User: A loop arginine stands out in this target site, with several side chains of the starting minibinder gathered around it. The target is a carrier domain-containing protein from a Caldilineaceae bacterium.

Target sequence: MATKDEISQVVLTTLAEKLDEWTIDHGELTLQTRLINELGLSSIDVVHVLMSINMQLNERLQYGNFMVTEQHKDDVPVEAIVDYIVTSLNEGEDAFLAA

Starting binder: SSEEIDRLYRKLFAILDRIQEVREDGGSPDAKRELRELYREFKEVWGQLQEALEEERAEKARAAQ

In silico complex, binder last:
């Protein structure tokens, strides 16, 4: 069973690593950090982060519904990624993709 | 197959990495043309990856029956 604390740590660590690679200045990253408004990430940057998280977790999440629901101009907190991953790993991603 | 999915992941990361490099070079006409091409390739590879993952998932569901 994947826990929110475990997934949060992986997501925040992976995000910090990518931001450093991209030379994006950032303050302390938290679950409330906004990917678009605070970090300036584009949709393609978010995909890059999501795929990197898959590699860290050794998982093959598709993120299909996440991309549809979160790729618009809505502010995306880190917690949205964490919640999607936790739910998907514990309950299956099929519920999200089939809807 | 797992090998095909791994190949698609590597290809996707290469495209994503190249997009970052080109954006850092600024907005020259050559950079803008390359970005359009890279976004087109990204969409193609992303679609192929989603199809491969859906196929793998369907295979696993049938095997579990």
């Amino acid at each position: 069973m994947a826990t929110k604390d475990e997934i949060s740590q992986v997501v925040l660590t992976t995000l910090a690593e990518k931001l450093d690679e991209w030379t994006i200045d950032h303050g302390e990253l938290t679950l409330q950090t906004r990917l678009i408004n605070e970090l300036g990430l584009s949709s393609i940057d978010v995909v890059h982060v999501l795929m990197s998280i898959n590699m860290q977790l050794n998982e093959r999440l598709q993120y299909g519904n996440f991309m549809v629901t979160e790729q618009h101009k809505d502010d995306v907190p880190v917690e949205a990624i964490v919640d999607y991953i936790v739910t998907s790993l514990n309950e299956g991603e099929d519920a999200f993709l089939a809807a | 197959s797992s090998e095909e999915i791994d190949r698609l992941y590597r290809k996707l990361f290469a495209i994503l990495d190249r997009i970052q490099e080109v954006r850092e070079d600024g907005g020259s006409p050559d950079a803008k043309r390359e970005l359009r091409e890279l976004y087109r390739e990204f969409k193609e590879v992303w679609g192929q990856l989603q199809e491969a993952l859906e196929e793998e998932r369907a295979e696993k569901a049938r095997a579990a029956q």

How do they fit together?

Reply: That arginine is target R60. The binder lays two helices across a site running from R60 and Q62, over M51 and H48, to I44, D45 and W22. All structures and binding effects here are computed estimates, untested by experiment. Each mutant is compared with the baseline, meaning the best design so far.

User: Binder Q20, in the first helix, rests against target W22 and hydrogen-bonds to D45. What does Q20->R do?

Reply: Predicted affinity rises, and this mutant becomes the baseline. Arginine keeps the W22 contact and forms a salt bridge with D45. The gain probably comes from giving that carboxylate a positive partner in place of a neutral amide.

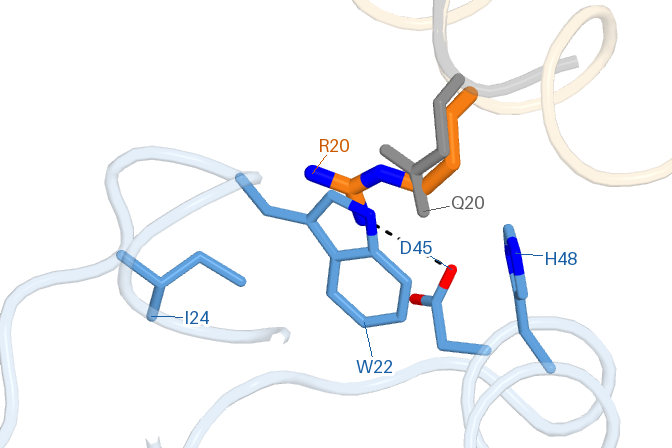
Q20->R beside target W22, I24, D45 and H48, with the old side chain in gray, the new one in orange and target residues in blue. Only one of the repeated predictions is pictured each time, with dashes for its possible hydrogen bonds; some don't hold up in repeat predictions, and the text doesn't count them.

User: One turn back, binder L16 lies against target I44 and H48. What about L16->Y?

Reply: The mutant is expected to be a weaker binder. Tyrosine adds contact with target W22 and hydrogen-bonds to D45, but binder F13 loses target S52, and binder D17 and R23 lose their hydrogen bonds to H48 and S42. The larger ring seems to make its contacts at its neighbors' expense.

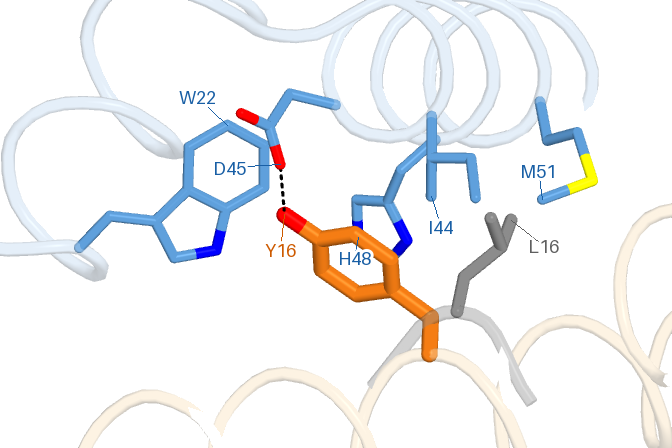
L16->Y with target W22, I44, D45, H48 and M51.

User: Near the start of that helix, binder I5 touches target R60. How does I5->V fare?

Reply: Predicted binding is essentially unchanged, so the baseline keeps isoleucine. Valine still reaches R60, although binder S2 loses its hydrogen bond to that arginine. A slightly smaller branched side chain appears adequate here.

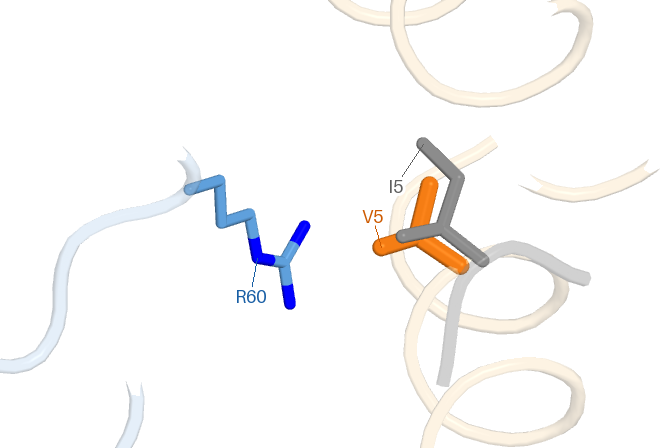
I5->V next to target R60.

User: Binder R23 hydrogen-bonds to target S42 and forms a salt bridge with D45. What happens with R23->E?

Reply: That is a predicted loss. Both interactions disappear, and the glutamate puts a negative charge close to D45, likely turning attraction into repulsion.

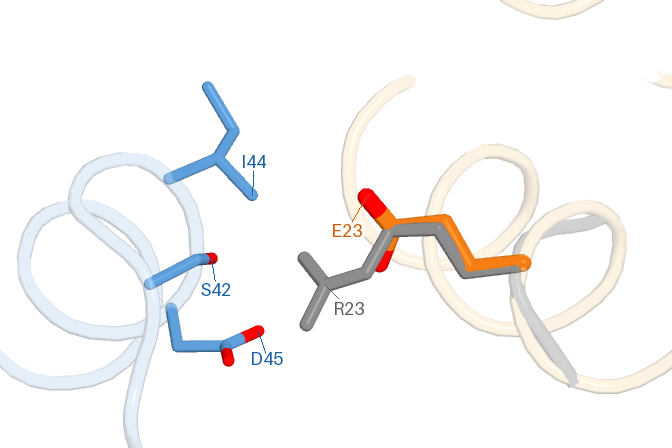
R23->E with target S42, I44 and D45.

User: In the middle of the first helix, binder F13 covers target H48, M51, S52 and M55. And F13->I?

Reply: Predicted affinity falls sharply. Isoleucine keeps the methionines but misses H48 and S52, and binder I19 loses contact with target I44. A short, branched side chain probably cannot span the surface that the flat ring covers.

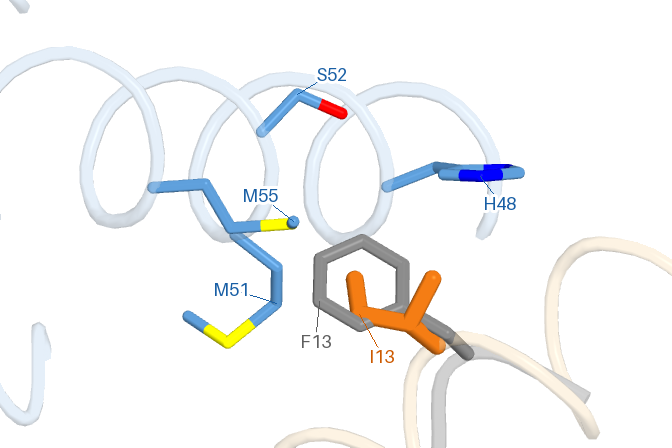
F13->I with target H48, M51, S52 and M55.

User: On the second helix, binder R57 hydrogen-bonds to target Q62 and pairs with D94. What does R57->M change?

Reply: It is predicted to impair binding. The binder adopts a different pose, with the methionine against target M55. Methionine has length but no positive charge or hydrogen-bond donor, so it presumably cannot hold this end of the helix as arginine does.

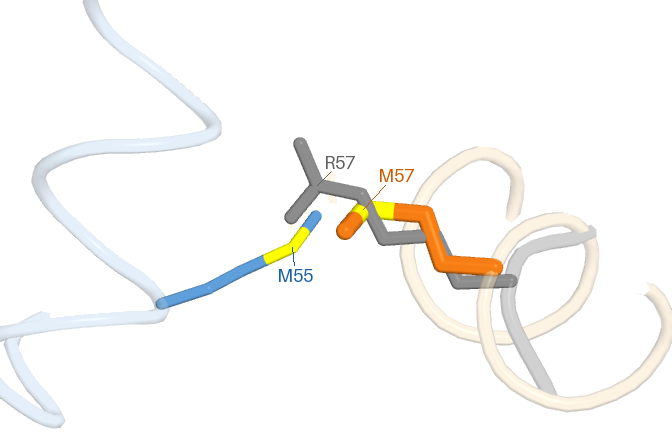
R57->M near target M55, with the old binder laid onto the new pose.

User: Binder L53 sits against target R60 and Q62. What comes of L53->I?

Reply: This mutant is expected to be a stronger binder, and the baseline now carries Q20->R + L53->I. Isoleucine touches the same residues, and the differences appear around it. Binder Y9 reaches target M55, binder Q50 gains a backbone hydrogen bond with Q62, and binder R57 bonds to the backbone of R60. Moving the branch point may let the helix settle better against the loop.

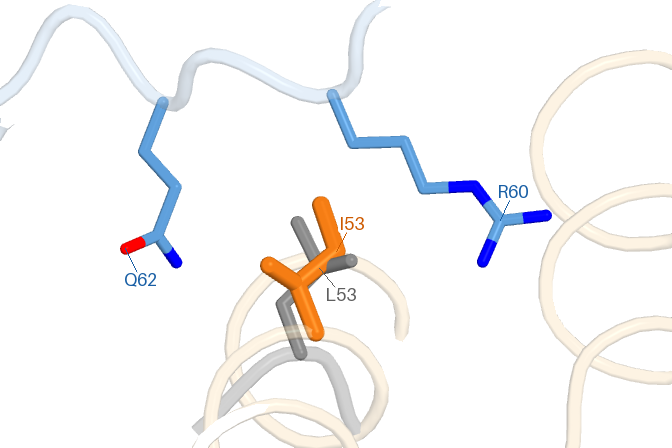
L53->I with target R60 and Q62.

User: Binder W46, also in the second helix, lies on target M51 and M67. How about W46->I?

Reply: The result is a large predicted loss. The pose changes, and isoleucine touches target Q62 instead of the methionines. The broad indole ring likely fills a hydrophobic space that isoleucine is too small to occupy.

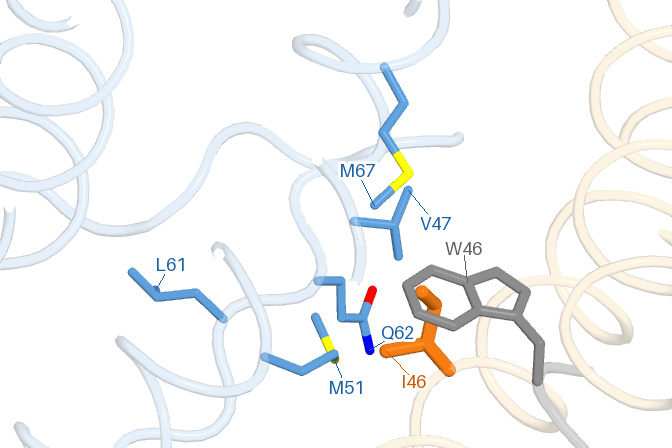
W46->I with target V47, M51, L61, Q62 and M67.

User: Binder F42 contacts target I44 and V47. What is the effect of F42->H?

Reply: Predicted binding is weaker. Histidine keeps I44 but loses V47. Its smaller, more polar ring is probably a poorer match for these purely hydrocarbon side chains.

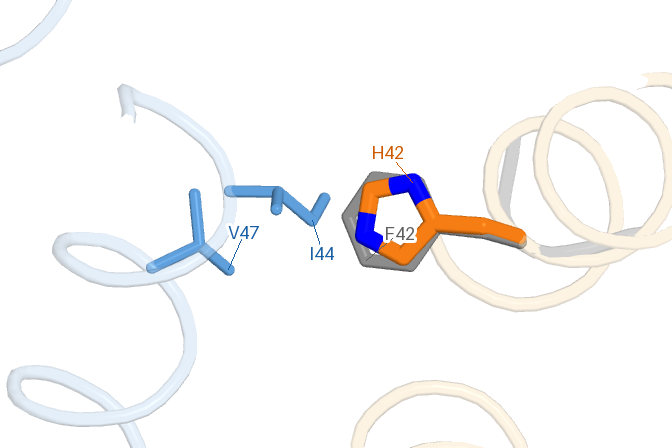
F42->H with target I44 and V47.

User: Back at binder I5, against target R60, what does I5->W do?

Reply: Predicted affinity drops steeply. Tryptophan still touches R60, but binder S2 and D6 lose their hydrogen bond and salt bridge to it, even as binder Y9 gains contact with target M51. Valine also gives up the S2 bond with no predicted cost, so the likelier cause is the bulky ring disrupting the D6 salt bridge.

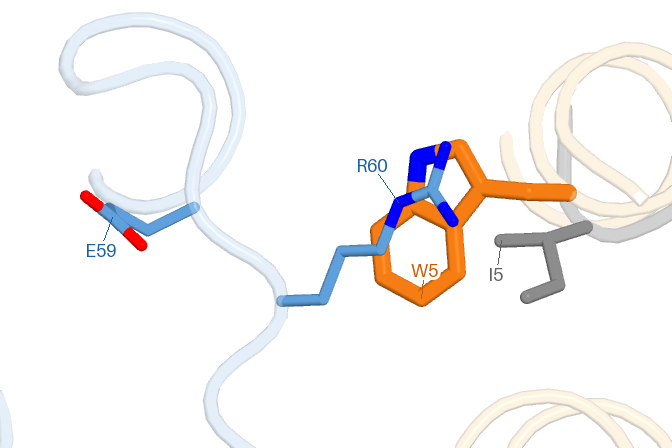
I5->W with target E59 and R60.

User: Binder F13 still spans target H48, M51, S52 and M55. What about F13->L?

Reply: The substitution is predicted to impair binding. Leucine retains only M55, while binder Y9 picks up M51. Both aliphatic replacements miss H48 and S52, which supports a need for the ring's reach. The contacts do not clearly explain why leucine costs less than isoleucine, though leucine generally suits a helix better.

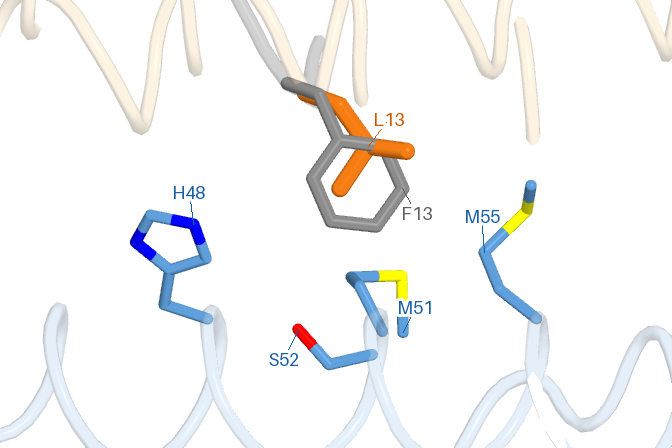
F13->L with target H48, M51, S52 and M55.

User: Binder R20 rests on target W22 and pairs with D45. What follows from R20->P?

Reply: Predicted affinity falls. Proline keeps touching W22, and binder L16 gains contact with target M51, but the salt bridge is gone. That missing charge pair is a likely cause, and proline may also strain the helix.

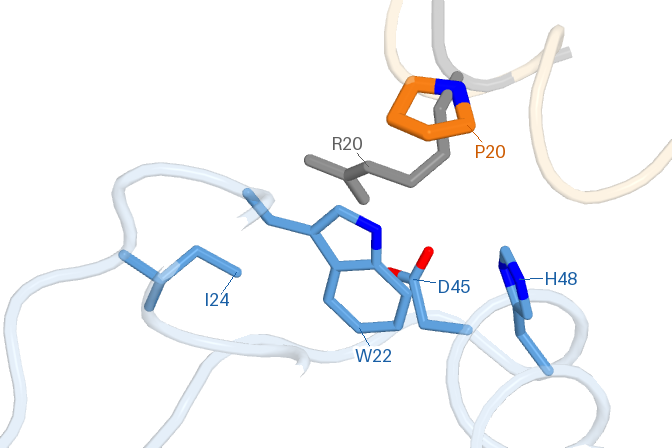
R20->P with target W22, I24, D45 and H48.

User: And R20->I, replacing the same arginine between target W22 and D45?

Reply: That mutant is expected to be a much weaker binder. Isoleucine also keeps W22 and offers D45 nothing. Every residue tried here touches W22, so the pairing with D45 seems to set arginine apart. Why isoleucine fares worse than proline is not evident from the contacts.

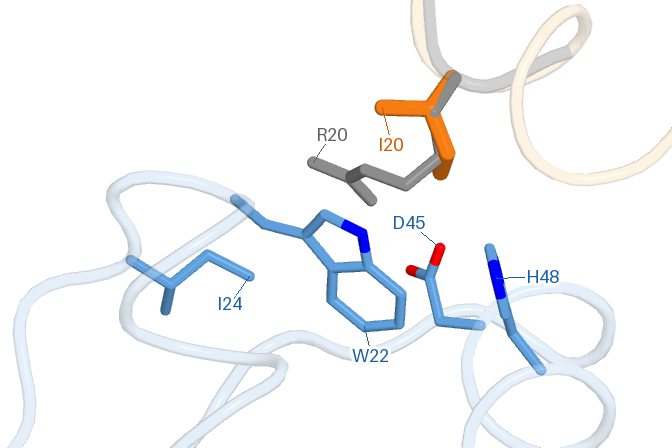
R20->I with target W22, I24, D45 and H48.

User: In the current baseline, binder R57 bonds to target Q62 and the R60 backbone, and forms a salt bridge with E93. What does R57->A do?

Reply: Predicted binding is far weaker. Alanine only grazes target M55, and the pose shifts. Binder W46 picks up target Q62, but the salt bridge from binder D6 to R60 and the backbone bond between binder Q50 and Q62 are lost. Together with the methionine mutant, this suggests that the arginine's polar contacts help position the whole binder.

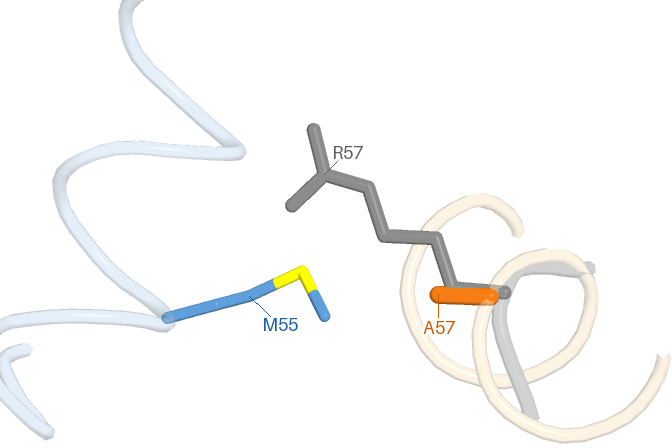
R57->A near target M55, with the old binder laid onto the new pose.

User: Binder Y39, in the second helix, leans on target I44. How does Y39->W turn out?

Reply: It brings a large predicted loss. Tryptophan still contacts I44, and binder L16 even gains target V47, so the contacts do not account for the outcome. The larger ring may simply fit less well.

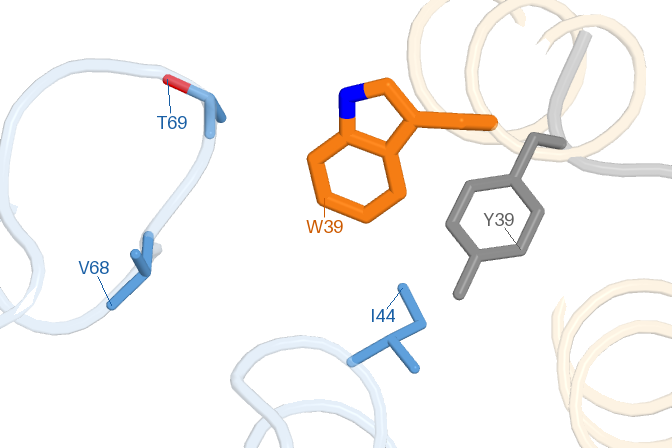
Y39->W with target I44, V68 and T69.

User: Binder L12, in the first helix, touches target M51. What about L12->F?

Reply: This is predicted to impair binding severely. The binder takes another pose, with phenylalanine against target M67 instead. There is probably too little room for a rigid ring over M51, which binder F13 and W46 also contact.

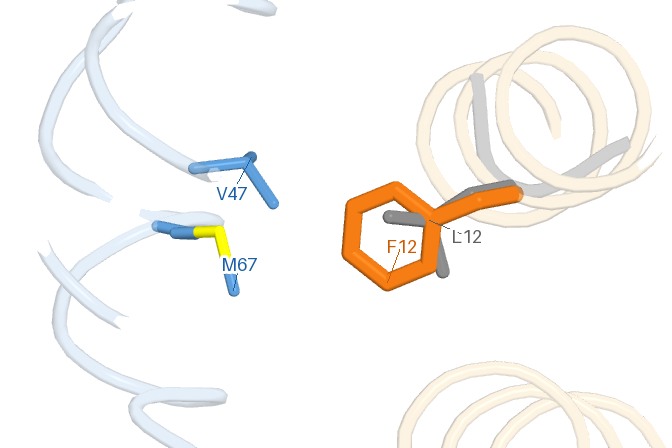
L12->F with target V47 and M67, the old binder laid onto the new pose.

User: Returning to binder F42, on target I44 and V47, what happens with F42->R?

Reply: Predicted affinity falls a long way. No reliable bound arrangement emerges, so new contacts cannot be described. A charged group probably suits this hydrophobic patch poorly, consistent with the milder predicted loss for histidine.

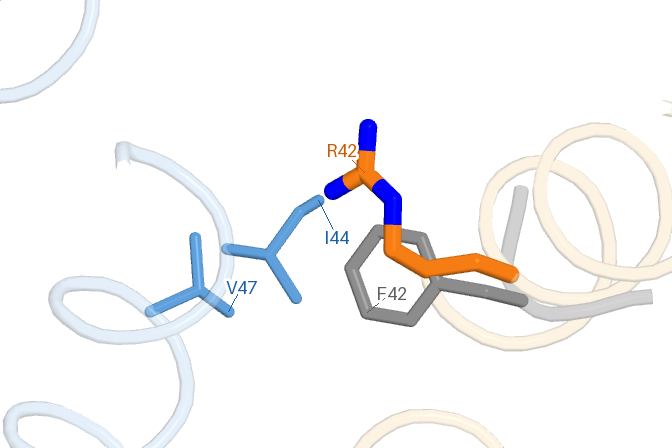
F42->R with target I44 and V47.

User: Which design is best overall?

Reply: The one carrying Q20->R + L53->I. It is expected to be a much stronger binder than the starting design, and its interface is modeled with confidence.

Final binder: SSEEIDRLYRKLFAILDRIREVREDGGSPDAKRELRELYREFKEVWGQLQEAIEEERAEKARAAQ

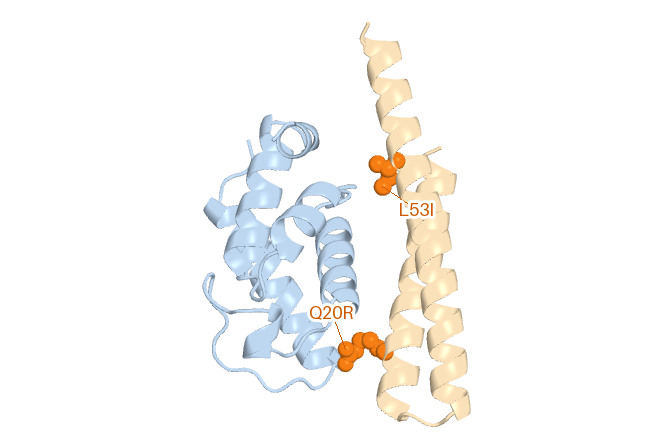
The whole final complex, with the target in pale blue, the binder in pale orange and the side chains that differ from the start as orange spheres.

User: So what does this target want from a binder?

Reply: The predictions favor a closely fitted hydrophobic center with charged contacts at both ends. In the center, they favor aromatic rings at binder F13, over target H48, M51, S52 and M55; at binder W46, on M51 and M67; and at binder F42, on I44 and V47. Beside these, binder L12, L16 and Y39 do better than the larger residues tried.

At one end, target D45 is best served by positive charge from binder R20 and R23. At the other, the models favor binder R57 reaching target Q62, E93 and the R60 backbone, with isoleucine at binder position 53 against the loop. Binder position 5 suits isoleucine or valine, which leave the salt bridge from binder D6 to target R60 intact.

The changes to avoid, by these predictions, are aliphatic replacements at binder positions 13 and 46, polar or charged residues at 42, extra bulk at 5, 12, 16 and 39, an acid facing target D45, and removal of the arginines at binder positions 20, 23 and 57.